# A nanobody against a mixed surface of helices and loops

A surface that mixes hydrocarbon, charged groups and exposed backbone makes competing demands on a binder. Burying the hydrocarbon is favorable, but any polar group buried with it loses its water and needs a new partner. This is the problem posed by an HTH cro/C1-type domain-containing protein from Roseobacteraceae, approached here with a nanobody. All structures are computed, and every statement about binding is a prediction drawn from a modeled interface, with nothing measured.

Target sequence: MDLLTKEKLARRHDDSVEACAIRLRAARLMTGLSQADAAAEAGASNTALNNAERARNYPQTKVMRWLYRAHRVDFNFLLAGEFSQLPADVQSAIFAILSDMNETPATDQKSN

Starting nanobody: EVQLVESGGGLVQAGGSLRLSCVASGIAVSELRPAWYRQPPGNERDWVATIADGKVYYADSVKGRFTVSRDNAKNTLYLQMNSLEPEDTATYYCWDNARRIWGQGTLVTVSS

This is the structural model for those sequences.
């Protein structure tokens, strides 16, 4: 996957709640954990994690810290879309998942 | 004691098929948060596939050729590999994200 495609999928430098939600969901999906299980491991409520993945809020610090410590997904990826620092296997998984999520037509309201 | 044991590796001609097994003990396979990884000879470990939210995510290089499945009765996770290429030559590992445990691996060699 080329660099320009990665920048678009990660929404590099986009710190909006929408961009963070997309990166958070991809990171959680990489773990194989449900929202409920991921929230429990992070010490957060299922509602808080679901709201963050739906772009209602930014991710809680405890969720981000859990992803960093347990799954090697750092704050710069989650909050800013920086990805060159991610381990190669983490990058491979995250970008395959982001690519799959981007094929969902619900976010594209353009006709034609 | 939770253990993962891979089997089914071997020598196969290019274009062939092979099914790998990962037998879980000490835990039901339905409770795993599983992924498949592979390590080509002399190279770093690479991500192959992860199950999350009732869906399997695949690396781009294996998408459409590899299929992950479970058999709860045999407590086994499978990786069905079709249309094998020499580049698929690697030691394949079963991984549980929730407990961060690896199997010992099974070697797949694809000859041209």
């Amino acid at each position: 996957m080329d660099l320009l495609t990665k920048e678009k999928l990660a929404r590099r430098h986009d710190d909006s709640v929408e961009a963070c939600a997309i990166r958070l969901r991809a990171a959680r999906l990489m773990t194989g954990l449900s929202q409920a299980d991921a929230a429990a491991e992070a010490g957060a409520s299922n509602t808080a994690l679901n709201n963050a993945e739906r772009a209602r809020n930014y991710p809680q610090t405890k969720v981000m810290r859990w992803l960093y410590r347990a799954h090697r997904v750092d704050f710069n990826f989650l909050l800013a879309g920086e990805f060159s620092q991610l381990p190669a296997d983490v990058q491979s998984a995250i970008f395959a998942i982001l690519s799959d999520m981007n094929e969902t037509p619900a976010t594209d309201q353009k006709s034609n | 004691e939770v253990q993962l044991v891979e089997s089914g590796g071997g020598l196969v001609q290019a274009g062939g098929s092979l099914r790998l097994s990962c037998v879980a003990s000490g835990i039901a396979v339905s409770e795993l948060r599983p992924a498949w990884y592979r390590q080509p000879p002399g190279n770093e470990r690479d991500w192959v596939a992860t199950i999350a939210d009732g869906k399997v995510y695949y690396a781009d290089s294996v998408k459409g050729r590899f299929t992950v499945s479970r058999d709860n009765a045999k407590n086994t996770l499978y990786l069905q590999m079709n249309s094998l290429e020499p580049e698929d030559t690697a030691t394949y590992y079963c991984w549980d994200n929730a407990r961060r445990i690896w199997g010992q691996g099974t070697l797949v060699t694809v000859s041209s």

Residues are numbered sequentially along each chain, without an antibody numbering scheme. Each variant is made from the working design, the best so far, and compared with it.

## The CDR loops around target residues 28 to 41

In the starting model, the binder's CDR1, CDR2 and CDR3 meet the target around residues 28 to 37, while binder W47 rests on target S92, A93 and A96.

The first variant combines A to R at position 52 with R to S at position 100. Binder A52 lies against target L29 and G32, and binder R100 against target A70. The pair is predicted to weaken binding greatly, and no reliable pose emerges. A long, charged arginine may not fit where alanine sits, though either mutation could be responsible.

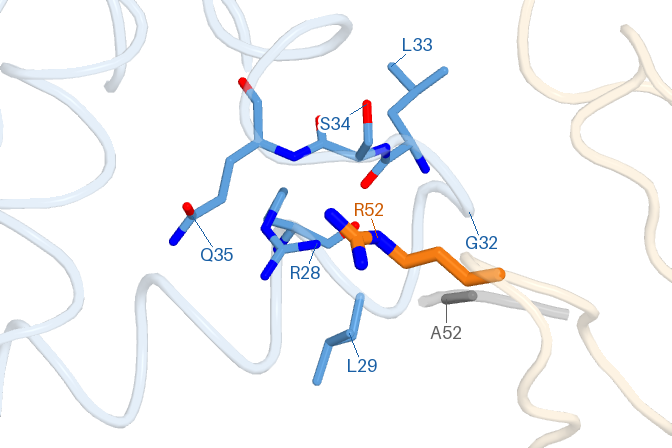
A to R at position 52, laid onto the earlier pose near target R28, L29 and G32, with the old side chain gray, the new one orange and target residues blue. In every panel, a dashed line is a polar contact in that particular model; the text goes by what most predictions agree on, which may be fewer bonds.

Next come S to D at position 30 and A to K at position 98. Binder S30 has no lasting contact, and A98 grazes target L33 and E41. This variant is predicted to strengthen binding and becomes the working design. Binder D30 makes no lasting contact either, but K98 packs against target D37 and forms a salt bridge with it. That charge pair is the likelier cause, although the mutations are not tested separately.

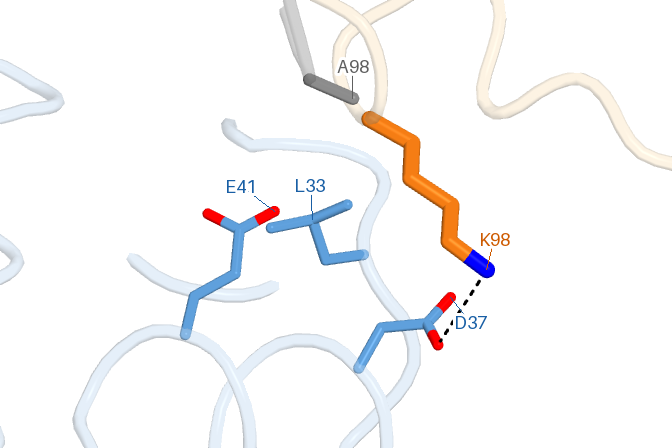
A to K at position 98, with target L33, D37 and E41.

## CDR2 between target R28 and D100

Binder D53 forms a salt bridge with target R28 and leans on L29. Changing D to R at position 53 is predicted to weaken binding severely. The arginine only brushes target N112, at the end of the chain. Reversing the charge probably turns attraction to R28 into repulsion.

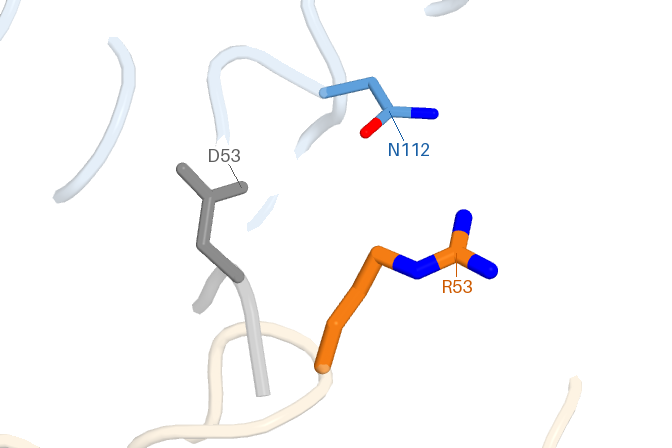
D to R at position 53, with the old binder laid onto the new pose and target N112 drawn.

D to S at position 53 replaces the same salt-bridging aspartate with a small neutral residue. Weaker binding is predicted. Serine makes only glancing contacts, including with target R28 and L29, and binder A52 loses its packing on target G32. The milder penalty suggests that losing the charge costs less than reversing it.

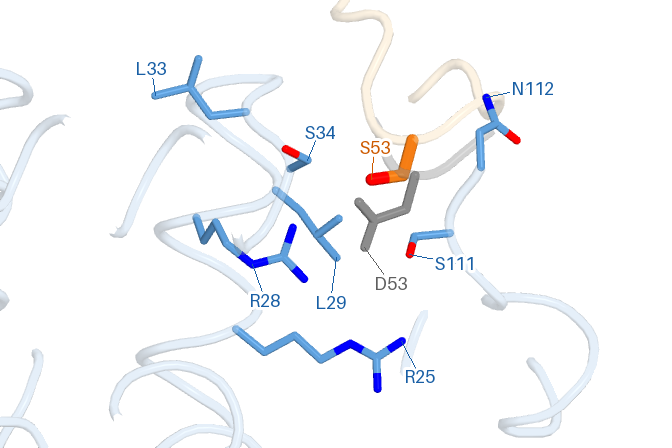
D to S at position 53, with target R25, R28 and L29.

Another variant joins T to I at position 50 with D to W at position 53. Binder T50 lightly touches target L29, M30 and G32, while D53 pairs with target R28. The prediction is much weaker binding, with no dependable pose. Losing the acid could account for this, but the isoleucine may contribute.

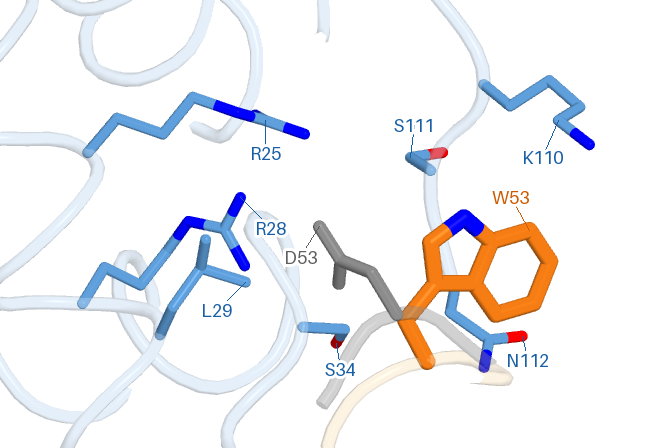
D to W at position 53, with target R25, R28 and L29.

I to Y at position 51 comes with K to R at position 55. Binder I51 skims target G32, and K55 forms a salt bridge with target D100. Together they are predicted to strengthen binding, and both enter the working design. Binder Y51 has no persistent contact, and R55 only grazes target D100, M101 and T104. The pose shifts: binder N97 gains packing on target G32, while binder R33 loses its packing on target G32 and L33, and binder W47 loses target S92. These contacts do not explain the gain or assign it to either mutation.

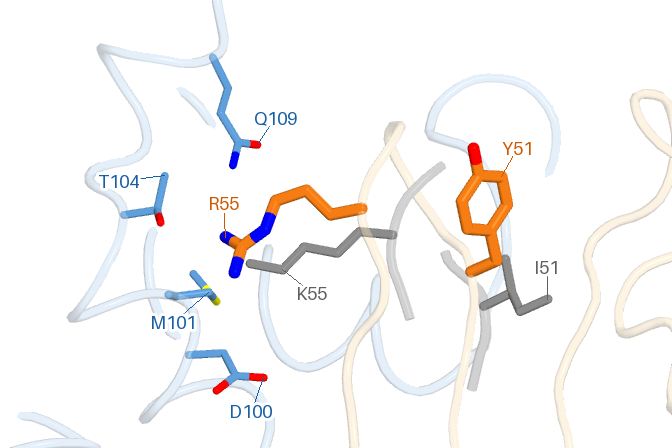
K to R at position 55 and I to Y at position 51, with target D100, M101 and T104.

## Binder N97 and the CDR2 tyrosines

Y to F at position 58 is paired with N to D at position 97. Binder Y58 lightly touches target A96 and D100, and N97 rests on target G32. This combination is predicted to weaken binding sharply. Binder F58 still grazes target A96, but D97 settles on target T31, and in the shifted pose the salt bridges from binder K98 to target D37 and binder R100 to target E41 disappear. The new acid may disturb CDR3, though the lost tyrosine hydroxyl cannot be excluded.

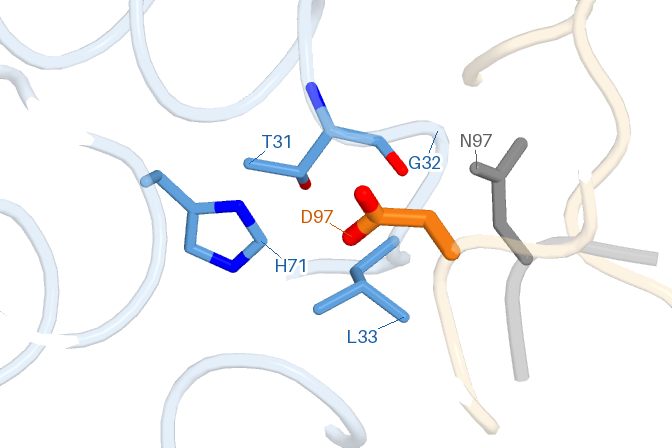
N to D at position 97, with target T31, G32 and L33.

On its own, N to S at position 97 shortens the side chain that lies on target G32. A large loss of binding strength is predicted, even though serine hydrogen-bonds to the backbone of target T31 and binder A52 packs more closely on target L29 and G32. The asparagine evidently supplies something these contacts cannot replace, perhaps its fit against the backbone that glycine leaves exposed.

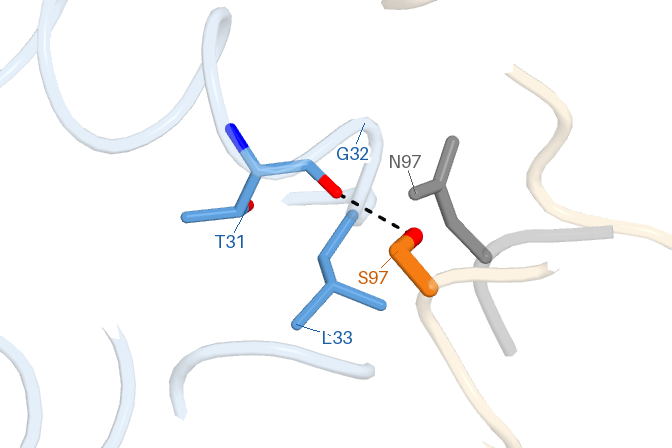
N to S at position 97, with target T31, G32 and L33.

Y to F at position 57 is also tried with N to D at position 97. Binder Y57 lies across target L29, I97 and D100, and N97 on target G32. Again, binding is predicted to weaken greatly. Binder F57 keeps all the tyrosine's packing partners, whereas D97 moves to target T31 and the pose shifts. Suspicion falls on the aspartate, common to both double mutants, without clearing the phenylalanine.

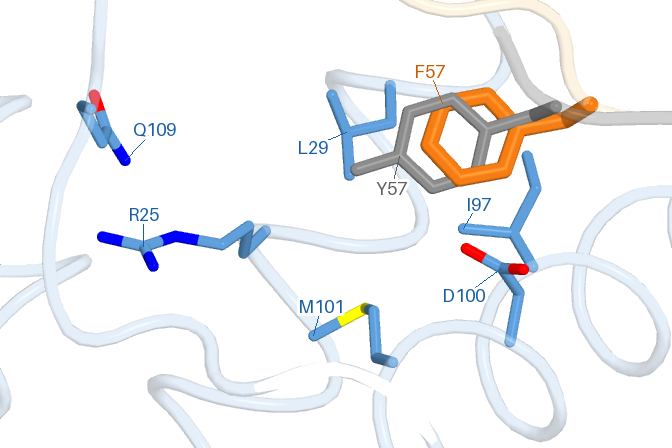
Y to F at position 57, with target L29, I97 and D100.

## CDR2 along target residues 28 to 32

One variant carries T to I at position 50 and Y to R at position 58. Binder T50 skims target L29 and G32, and Y58 skims target A96 and D100. It is predicted to weaken binding. Binder I50 packs on target M30 and G32, while R58 gains no salt bridge with target D100. The added packing brings no net benefit, and the cost could lie at either position.

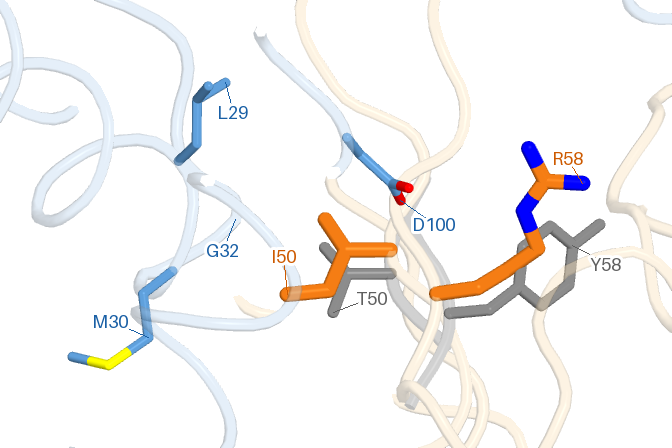
T to I at position 50 and Y to R at position 58, with target L29, M30, G32 and D100.

D to E at position 53 lengthens the acid that pairs with target R28. The model predicts weaker binding. Glutamate forms salt bridges with both target R25 and R28, but the pose shifts, pulling binder Y57 off target L29 and binder N97 off target G32, and bringing binder R45 near the like-charged target R72. The extra methylene seems to keep the charge pairing at the expense of fit elsewhere.

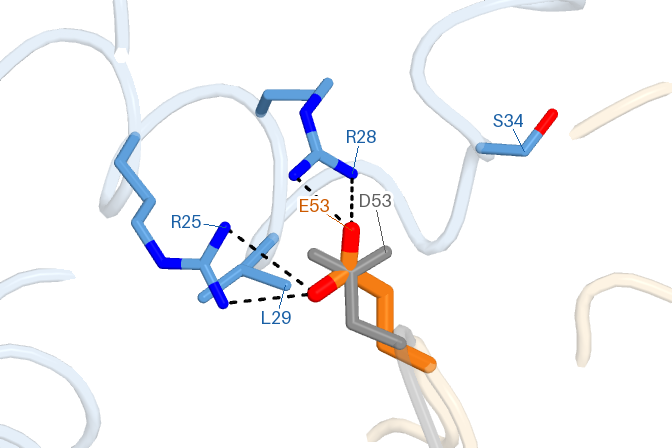
D to E at position 53, with target R25, R28 and L29.

T to A at position 50 trims a residue that only lightly touches target L29 and G32. The mutation is predicted to weaken binding substantially. Alanine grazes target M30, and in the altered pose binder N97, K98 and R100 lose their respective packing or pairing with target G32, D37 and E41. Threonine may help position the binder more than its sparse contacts suggest.

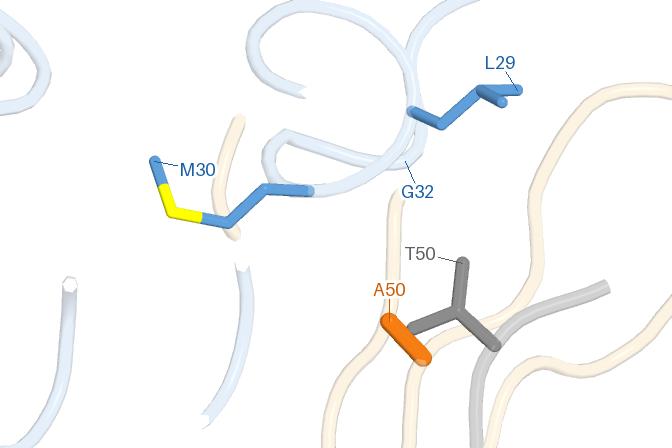
T to A at position 50, with target L29, M30 and G32.

T to R at position 50 and N to Q at position 97 enlarge two residues beside target G32, which the threonine grazes and the asparagine rests on. Far weaker binding is predicted, and the model finds no convincing pose. Crowding is plausible, but its source cannot be singled out.

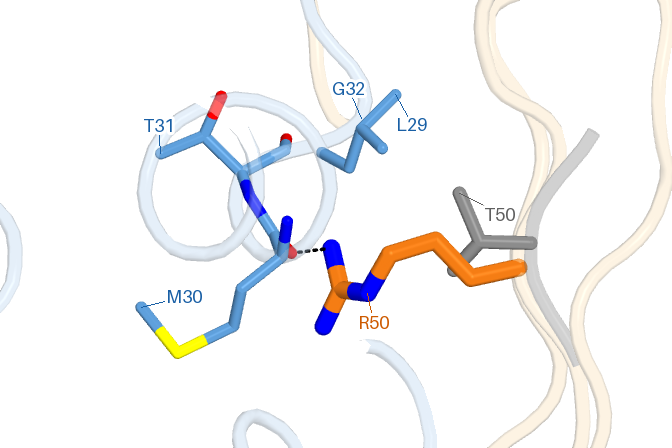
T to R at position 50, with target L29, M30, T31 and G32.

V to N at position 56 alters a residue in marginal contact with target D100. Predicted binding is essentially unchanged, and the working design keeps valine. Asparagine makes the same faint contact, suggesting that this side chain contributes little.

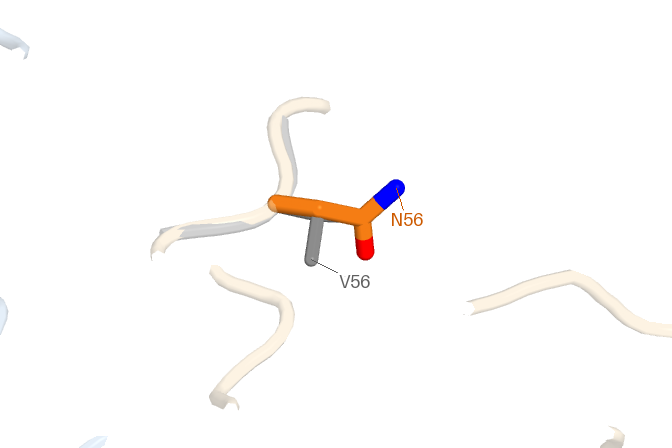
V to N at position 56, with no target residue close enough to be drawn.

A to V at position 52 adds two methyl groups to a residue that now only brushes target L29 and G32. This is predicted to strengthen binding, and the variant becomes the working design. Valine packs against both target residues, probably filling a small gap with a compact, nonpolar side chain.

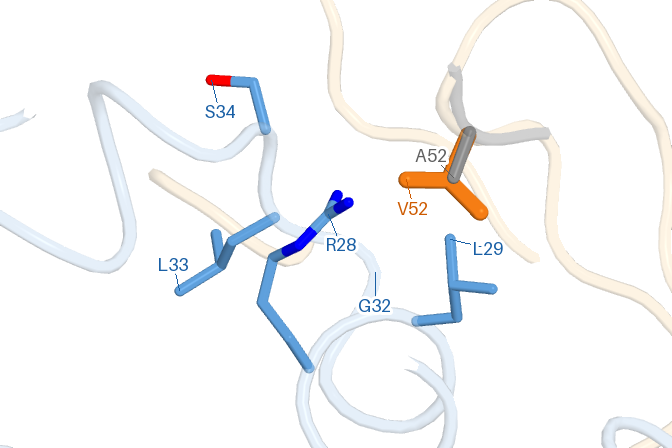
A to V at position 52, with target R28, L29 and G32.

## The charged rim and the CDR2 contact patch

In this working design, binder R55 hydrogen-bonds to the backbone of target D100. R to Y at position 55 leaves predicted binding about the same and is not kept. Tyrosine packs on target D108 instead, so one peripheral contact appears to substitute for another.

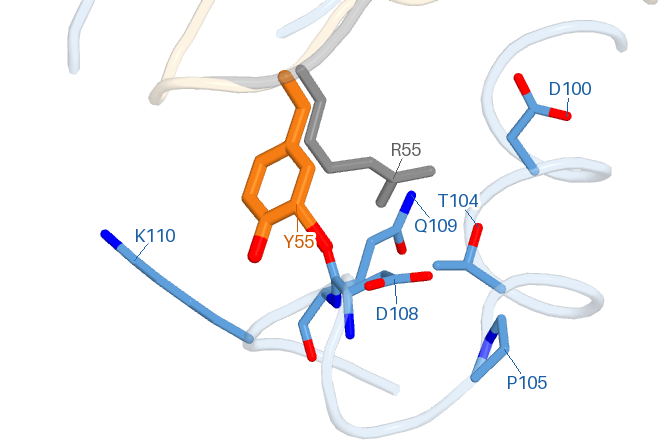
R to Y at position 55, with target D100, T104 and D108.

R to K at position 100 exchanges the binder residue that forms a salt bridge with target E41. No appreciable change in binding is predicted, and arginine stays. Lysine makes the same bridge, which suggests that either positive group serves.

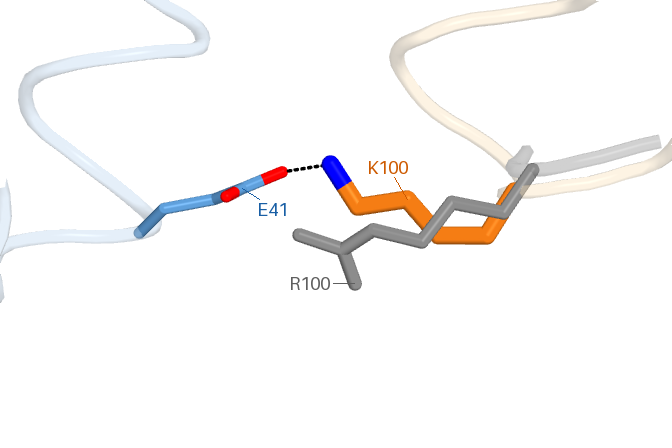
R to K at position 100, with target E41.

V to F at position 52 is combined with R to P at position 100. Binder V52 packs on target L29 and G32, and R100 pairs with target E41. The variant is predicted to weaken binding drastically and has no reliable pose. The ring may overfill the space, while proline removes a charge and constrains the CDR3 backbone; either could be enough.

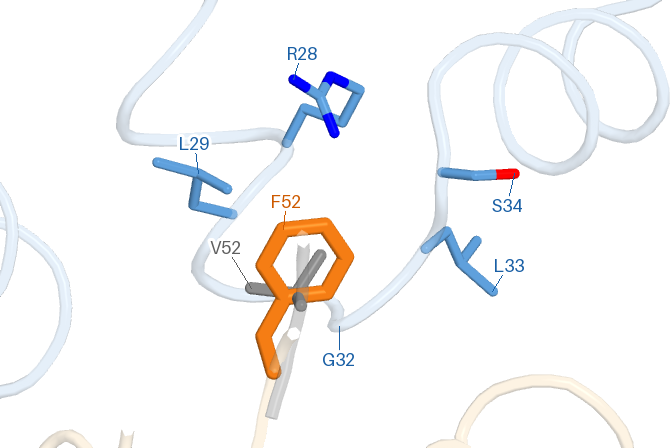
V to F at position 52, with target R28, L29 and G32.

T to S at position 50 accompanies D to W at position 53. Binder T50 grazes target L29 and G32, while D53 pairs with target R28, leans on L29 and hydrogen-bonds to Q109. The predicted weakening of binding is large. Binder S50 has no lasting contact, and W53 lies on target L33, S34 and N112. As the pose shifts, binder V52 and Y57 leave target L29. The tryptophan's packing apparently cannot make up for the losses, though both mutations may contribute.

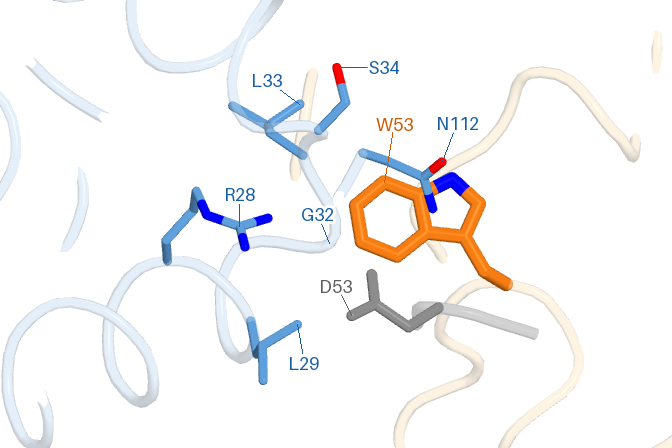
D to W at position 53, with the old binder laid onto the new pose and target R28, L33, S34 and N112 drawn.

## What this surface asks of a binder

The best design overall carries S to D at position 30, I to Y at position 51, A to V at position 52, K to R at position 55 and A to K at position 98. It is predicted to bind much more strongly than the starting nanobody, and its interface is modeled with confidence.

Final nanobody: EVQLVESGGGLVQAGGSLRLSCVASGIAVDELRPAWYRQPPGNERDWVATYVDGRVYYADSVKGRFTVSRDNAKNTLYLQMNSLEPEDTATYYCWDNKRRIWGQGTLVTVSS

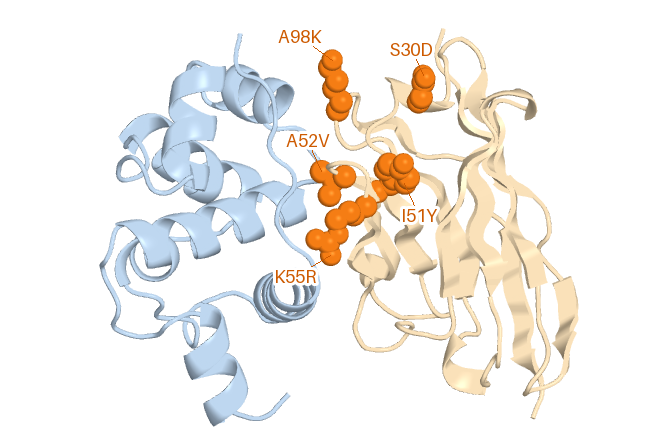
The whole final complex, with the target pale blue, the binder pale orange and the side chains that differ from the start as orange spheres.

The predictions favor a close fit around target L29 and G32: a compact hydrophobic valine at binder position 52, asparagine at 97 and threonine at 50. Beside them, binder Y57 covers target L29, I97 and D100, and binder W47 covers target A93 and A96, although neither aromatic ring is tested by removal.

Around this patch, the predictions favor complementary charges. Target R28 is best met by the short acid at binder position 53, which outperforms glutamate, serine and arginine. Target D37 pairs with binder R33 and K98, target E41 with arginine or lysine at binder position 100, and target D100 with the framework residue K63. Binder positions 55 and 56 tolerate the alternatives tried.

The predictions argue against reversing the charge or lengthening the acid at binder position 53, shrinking positions 50 or 97, and, less certainly, placing bulky residues at 52. A new salt bridge or hydrogen bond is no sure gain here, especially when it draws the binder away from its packing on target L29 and G32.